Designing a minibinder against a DUF2795 domain protein

The target was a DUF2795 domain-containing protein from a Thermoleophilaceae bacterium.

Target sequence: MVQETPLEIVTKYAQGLYWPMDKPIALQELQRRGAPEEVLQIIRDMPQERITGPHQIQNALRQHPLKKYPTWSTHRA

Starting binder sequence: SEMEIRLREEESYQDIVKEAKRIVRRRIRNGEVPGKPASAFSQEDIDVLIDREVSRMWAARLPAIYARIVRDVANQ

In silico complex, binder last:
Amino acid sequence: MVQETPLEIVTKYAQGLYWPMDKPIALQELQRRGAPEEVLQIIRDMPQERITGPHQIQNALRQHPLKKYPTWSTHRA
Amino acid sequence: SEMEIRLREEESYQDIVKEAKRIVRRRIRNGEVPGKPASAFSQEDIDVLIDREVSRMWAARLPAIYARIVRDVANQ
């Protein structure tokens, strides 16, 4: 079974909500939609207090060091 | 393969992000954003507009992506 990519995650859980919103409210909305706790924790750790939408979340998921998702960023010299 | 499809989707999404940024910056520069003059935009305001435009452009692709996701589940 292949894990969902960051793009698939935000498409499933974040797309279609009323953005922007404060981080605590975003976490509530994503939890209501069934987002995995792993995803919620990455969002909690984001430095922004107000979340602009799915693209910002997708970036956070792609950049998180503990995630095993496929990413486009393959090099950081 | 499935990995190739997912990588192509990610690439397509990143192309949408680049285009969305271009569109939003042009609209702000040209005074085309209702309710706020170009000089009043914070970086957060700009990021909100970019995310909104990305979401709009991505929504046009949702039926194709959704069909792939359903197909993958059915093949398990």
């Amino acid at each position: 079974m292949v894990q969902e990519t960051p793009l698939e995650i935000v498409t499933k859980y974040a797309q279609g909500l009323y953005w922007p919103m404060d981080k605590p409210i975003a976490l509530q909305e994503l939890q209501r939609r069934g987002a995995p706790e792993e995803v919620l924790q990455i969002i909690r750790d984001m430095p922004q207090e107000r979340i602009t939408g799915p693209h910002q979340i997708q970036n956070a998921l792609r950049q998180h060091p503990l995630k095993k998702y496929p990413t486009w960023s393959t090099h950081r010299a | 393969s499935e990995m190739e499809i997912r990588l192509r989707e990610e690439e397509s999404y990143q192309d949408i992000v680049k285009e969305a940024k271009r569109i939003v910056r042009r609209r702000i520069r040209n005074g085309e954003v209702p309710g706020k003059p170009a000089s009043a935009f914070s970086q957060e305001d700009i990021d909100v507009l970019i995310d909104r435009e990305v979401s709009r452009m991505w929504a046009a692709r949702l039926p194709a992506i959704y069909a792939r996701i359903v197909r993958d589940v059915a093949n398990q």

All structures and binding effects described here were predicted by computation, and none was measured.

Round 1. The mutations were E10->R and R68->Y. Binder E10 had hydrogen-bonded to target Q58, formed a salt bridge with R62 and touched W72, while binder R68 had paired with target E8. The variant was predicted to engage the target far less tightly than the parent sequence, meaning the best design so far, which stood until a variant surpassed it. No reliable complex emerged. Both mutations removed a salt bridge, and an arginine near target R62 may have added repulsion.

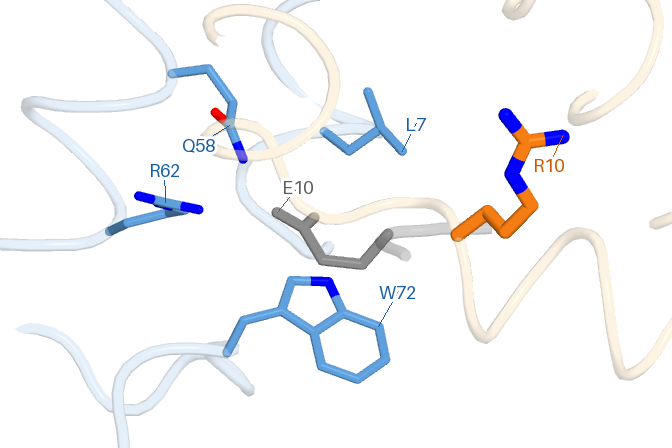
Binder E10->R overlaid on the parent pose near target L7, Q58, R62 and W72, with the old side chain gray, the new one orange and target residues blue. Each close-up shows one of several predicted models, with close polar atoms joined by dashes; some don't hold up in repeat predictions, and the text doesn't count them.

Round 2. Q14->D and S55->D added negative charge. Binder Q14 had grazed target Q58 and R62, and S55 had made a backbone hydrogen bond with target Q15. Carrying both, the binder was predicted to be much weaker than the parent sequence. Its placement became uncertain. A carboxylate is costly to bury without a partner, which may have mattered, but neither mutation was tested alone.

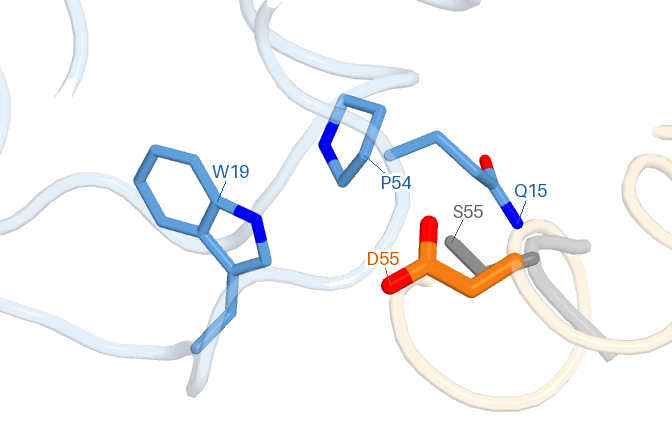
Binder S55->D overlaid on the parent pose near target Q15, W19 and P54.

Round 3. S12->A changed a first-helix residue with no lasting target contact. The mutation strengthened predicted binding and was carried forward in the new parent sequence. A12 did not engage the target either. Elsewhere, binder E4, R6 and L7 gained contact with target W72, E8 and P70, respectively, and binder E9 no longer lay close to the like charge of target E8. Binder R6 lost target V2, and E10 lost its salt bridge to R62. Alanine favors helices more than serine does, so it may have steadied this one.

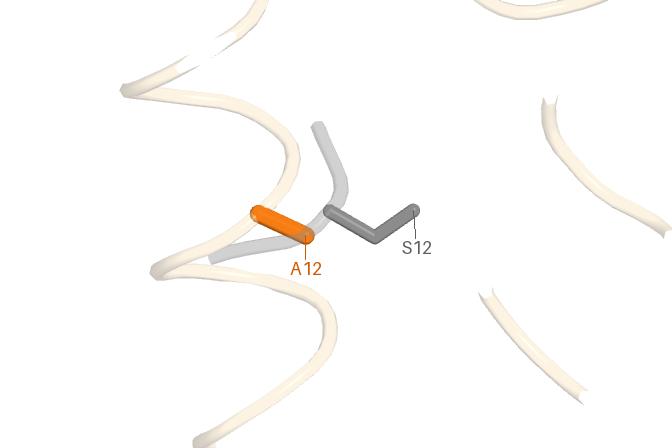
Binder S12->A, with no target residue near enough to draw.

Round 4. Q14->D was combined with W58->I. Binder Q14 had by now hydrogen-bonded to target Q58 and rested against R62, while W58 had lain against target L7. With these mutations, the modelled complex was far less stable than that of the parent sequence. D14 kept its contacts and added a salt bridge to R62, but I58 lost touch with the target. Binder D51 also lost its bond to the target Q56 backbone, and V54 left target H55. Losing the large indole ring plausibly outweighed the new charge pair.

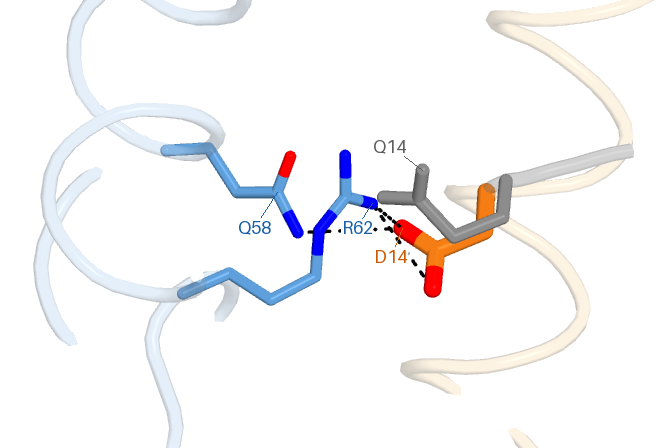
Binder Q14->D with target Q58 and R62.

Round 5. D51->A altered the second helix. Binder D51 had hydrogen-bonded to target T52 and to the backbone of G53, H55 and Q56. The binder bearing alanine was predicted to hold the target far less tightly than the parent sequence. No dependable pose was found. Backbone amides at the start of a helix, as in this stretch of the target, suit a carboxylate partner, and a methyl group probably left them unsatisfied.

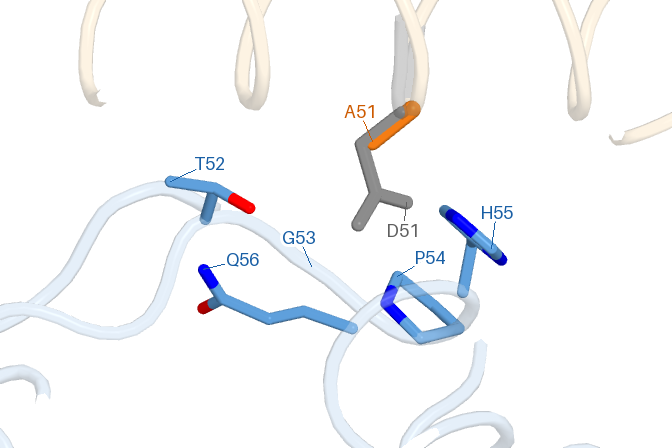
Binder D51->A overlaid on the parent pose near target T52, G53, P54, H55 and Q56.

Round 6. R52->Y replaced a binder residue that had only brushed target P20. Carrying tyrosine, the binder was expected to be much weaker than the parent sequence. It could not be placed with confidence. So marginal a contact did not explain so large a loss.

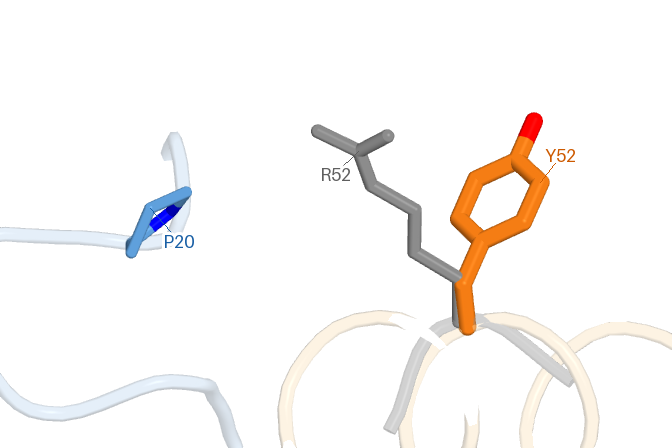
Binder R52->Y overlaid on the parent pose near target P20.

Round 7. E44->D accompanied R52->Y. Binder E44 had formed a salt bridge with target R50, and R52 had sat at the edge of target P20. The pair greatly weakened predicted binding. Again there was no trustworthy pose. Because R52->Y had done the same alone, the effect of shortening the acid at position 44 remained unknown.

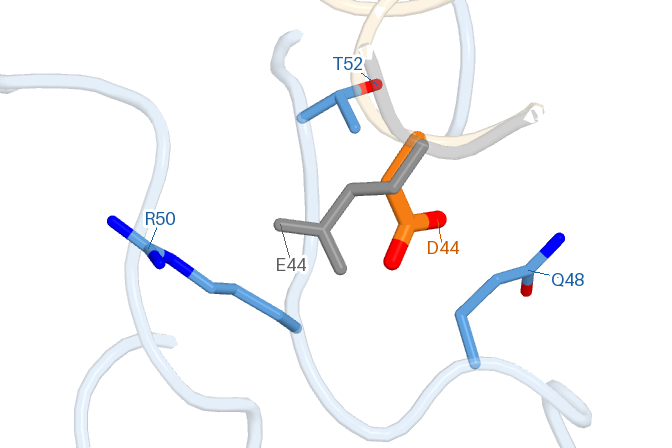
Binder E44->D overlaid on the parent pose near target Q48, R50 and T52.

Round 8. The mutations were E9->N and D51->G. Binder E9 had grazed target L7, and D51 had held its hydrogen-bond network from target T52 to Q56. Once the binder acquired both, the computed complex was less stable than that of the parent sequence. N9 still grazed target L7, while G51 only brushed T52 and H55. Binder Y13 gained a hydrogen bond to the target H55 backbone, and D47 a backbone hydrogen bond with T52. These may have partly offset the missing carboxylate, since the loss was milder than with alanine.

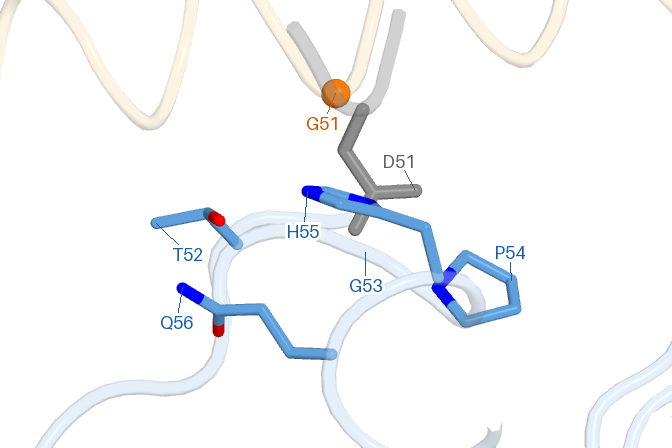
Binder D51->G with target T52, G53, P54, H55 and Q56.

Round 9. L7->M and V48->L exchanged one hydrophobic residue for another at each site. Binder L7 had nestled among target P70, T71, W72 and H75, and V48 against P20 and T52. The variant was predicted to engage the target much less tightly than the parent sequence. Its binding mode was uncertain. One or both sites may have required a particular shape as well as hydrophobicity.

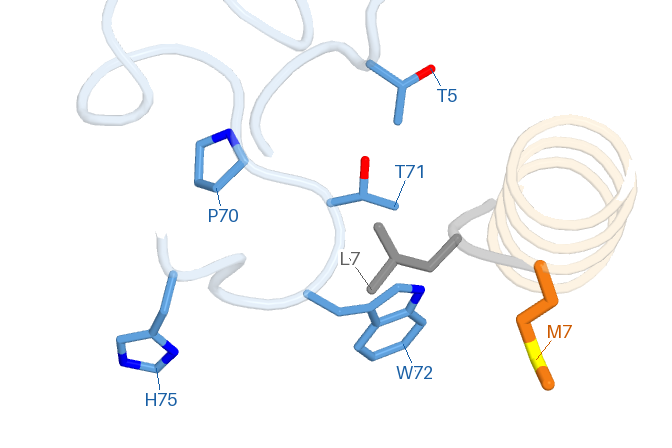
Binder L7->M with target T5, P70, T71, W72 and H75.

Round 10. R8->Y changed a binder residue that had lain against target W72. Carrying it, the binder was predicted to be weaker than the parent sequence. Y8 still touched W72. Binder E10 gained target T5, and E9 settled against target L7 but also approached the negative E8. That repulsion, or the loss of a cation beside the indole ring, may have been the cost.

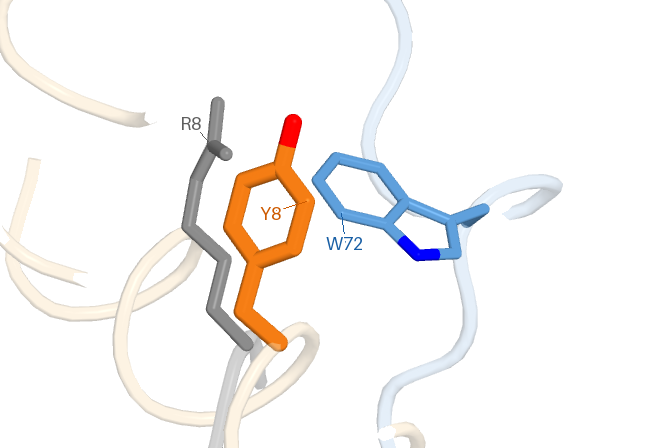
Binder R8->Y with target W72.

Round 11. L7->R came with D47->L. Binder L7 had occupied the patch around target W72, and D47 had touched target T52. Together the mutations weakened predicted binding. The pose shifted, and R7 made no lasting contact, although L47 stayed against T52. Binder E4 left target W72, and R6 lost its bond to the Q3 backbone and its packing against E8. Binder E10 regained its salt bridge to target R62, and Y13 hydrogen-bonded to H55. The charged side chain probably suited the leucine's patch poorly.

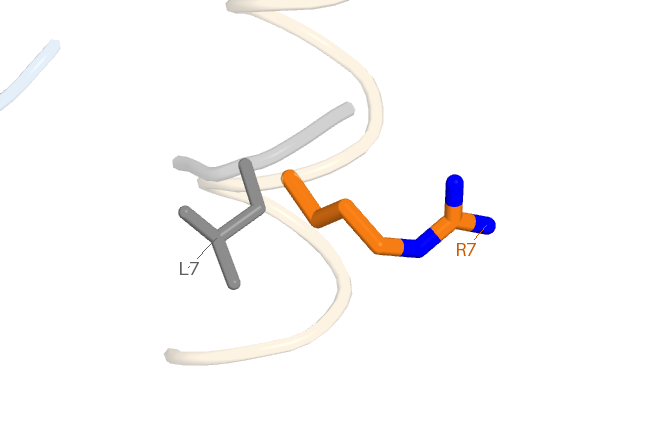
Binder L7->R, with the old binder overlaid on the new pose and no target residue near enough to draw.

Round 12. E4->V replaced another binder residue touching target W72. With valine there, the modelled complex was about as stable as before, and the parent sequence was retained. Neither V4 nor binder R8 kept contact with W72, and binder E9 neared target E8, but binder E10 and D51 gained target T5 and P54, respectively. The contact at position 4 thus appeared dispensable.

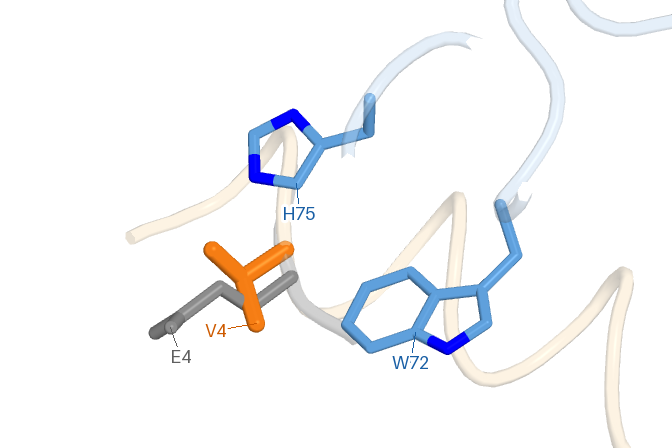
Binder E4->V with target W72 and H75.

Round 13. Y13->F and Q14->I made neighboring residues less polar. Binder Y13 had rested on target L7 and Q58, while Q14 had hydrogen-bonded to Q58 and touched R62. The binder bearing both was predicted to engage the target less tightly than the parent sequence. F13 kept its contacts and added H55, whereas I14 kept only R62. Binder D47 gained a hydrogen bond to target Q56, but D51 lost its bond to that residue's backbone. The added nonpolar contact may not have repaid the polar losses.

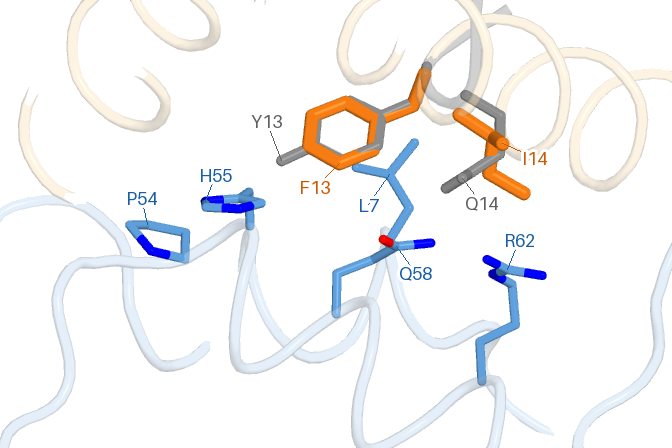
Binder Y13->F and Q14->I with target L7, P54, H55, Q58 and R62.

Round 14. The mutations were M3->H and Y13->H. Binder M3 had touched target H75, and Y13 had covered target L7 and Q58. Carrying the histidines, the binder was expected to be far weaker than the parent sequence. No credible pose resulted. A small polar ring may have been a poor substitute for the nonpolar surface of either residue.

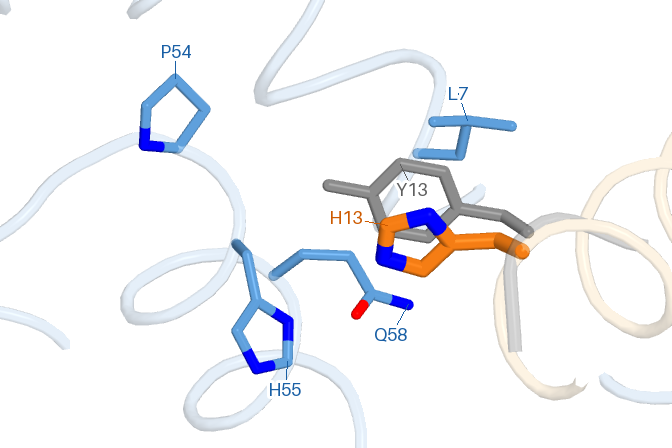
Binder Y13->H overlaid on the parent pose near target L7, P54, H55 and Q58.

Round 15. E11->Q joined Y13->F. Binder E11 had touched and hydrogen-bonded to target W72, and Y13 had met target L7 and Q58. The combination sharply weakened predicted binding. Q11 only grazed W72, while F13 again added H55. Binder D51 gained a hydrogen bond to target H55 but lost the one to the Q56 backbone. A neutral amide accepts hydrogen bonds less strongly than a carboxylate, which may have loosened the hold on W72.

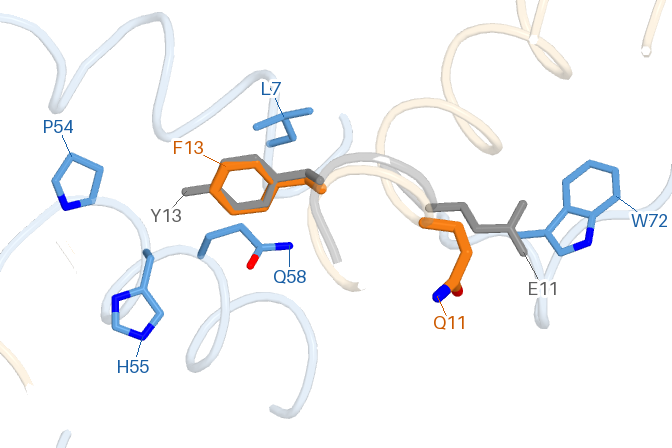
Binder Y13->F and E11->Q with target L7, P54, H55, Q58 and W72.

Round 16. Y13->F was paired with V48->I. Binder Y13 had contacted target L7 and Q58, and V48 target P20 and T52. With both changes, the computed complex was less stable than that of the parent sequence. The new residues kept those partners, but binder V54 left target H55, and D51 lost its bond to the Q56 backbone. That bond vanished in every variant containing F13, suggesting that tyrosine helped position the binder, although Y13->F was never tested alone.

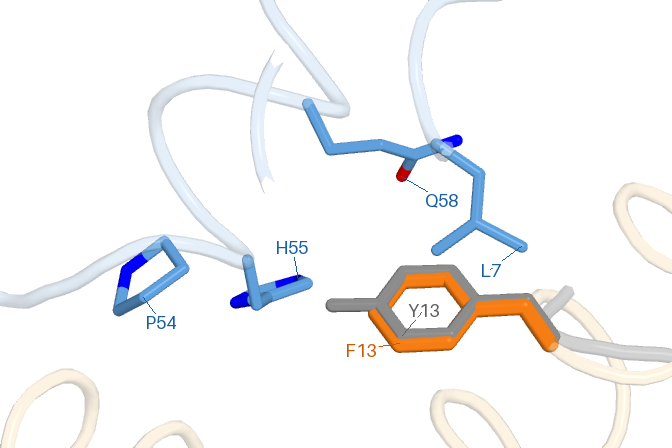
Binder Y13->F with target L7, P54, H55 and Q58.

Round 17. The mutations were E9->L and F41->M. Binder E9 had grazed target L7, and F41, in a loop, had made no lasting target contact. The variant was predicted to engage the target more tightly than the parent sequence, and both mutations were carried forward. L9 still only grazed target L7, M41 remained uninvolved, and binder E10 gained target T5. Removing an acid that had sometimes approached target E8 may have helped, but the contacts explained little and neither mutation could be credited separately.

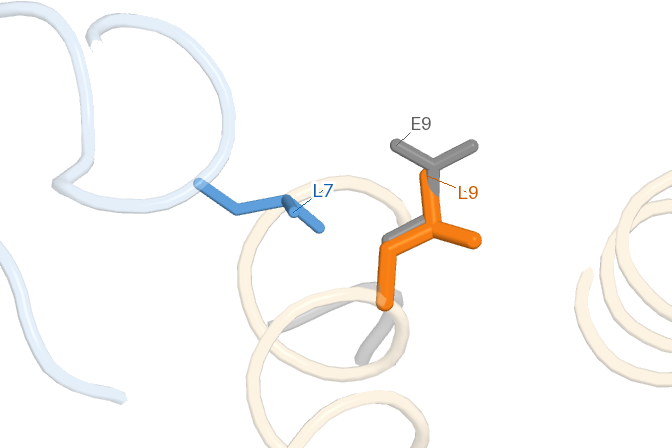
Binder E9->L with target L7.

Round 18. R6->G was combined with L7->F. Binder R6 had formed a salt bridge with target E8 and a hydrogen bond to the Q3 backbone, while binder L7 had fitted against target P70, T71, W72 and H75. Carrying both, the binder was predicted to be much weaker than the parent sequence. Its position became unreliable. Glycine removed the charged side chain and may have loosened the helix, while phenylalanine may have fitted the patch poorly.

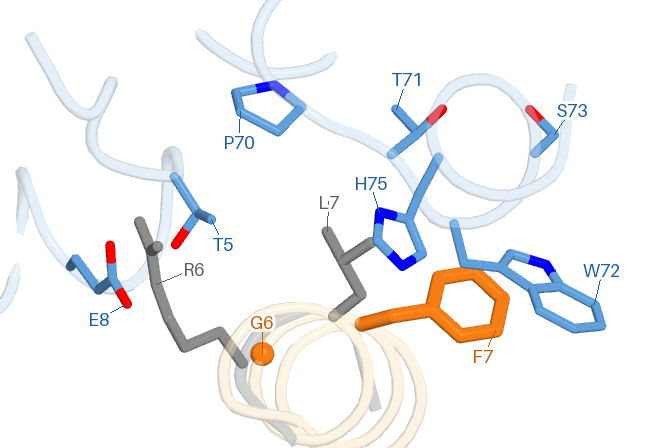
Binder R6->G and L7->F overlaid on the parent pose near target T5, E8, P70, T71, W72, S73 and H75.

The best design came from round 17 and carried E9->L, S12->A and F41->M. It was predicted to bind far better than the starting design, with a confidently modelled interface.

Final binder sequence: SEMEIRLRLEEAYQDIVKEAKRIVRRRIRNGEVPGKPASAMSQEDIDVLIDREVSRMWAARLPAIYARIVRDVANQ

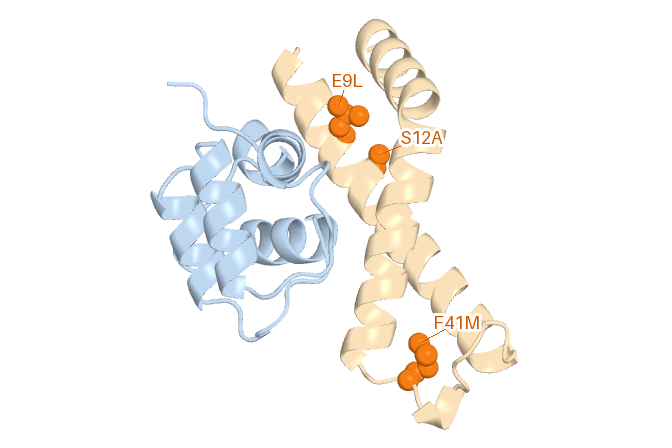
The final complex, with the target pale blue, the binder pale orange and side chains that differ from the start as orange spheres.

The predictions favored an aspartate at binder position 51, facing target T52 and the backbone of G53, H55 and Q56. They also favored keeping nonpolar contacts from binder L7 to the target W72 patch, V48 to P20 and T52, and Y13 and W58 to target L7. Around these, binder R6 and E44 supplied opposite charges to target E8 and R50, E10 and Q14 hydrogen-bonded to Q58, and E11 appeared useful beside W72. Most of these preferences came from paired mutations and were therefore tentative.

The clearest changes to avoid were alanine at binder position 51 and tyrosine at 52 or 8, each predicted to weaken binding on its own. Even conservative swaps at positions 7, 13 and 48 appeared only in variants predicted to be weaker. The predictions instead favored leaving the main contacts intact and adjusting residues with little or no target contact, through alanine at 12 and the pairing of leucine at 9 with methionine at 41.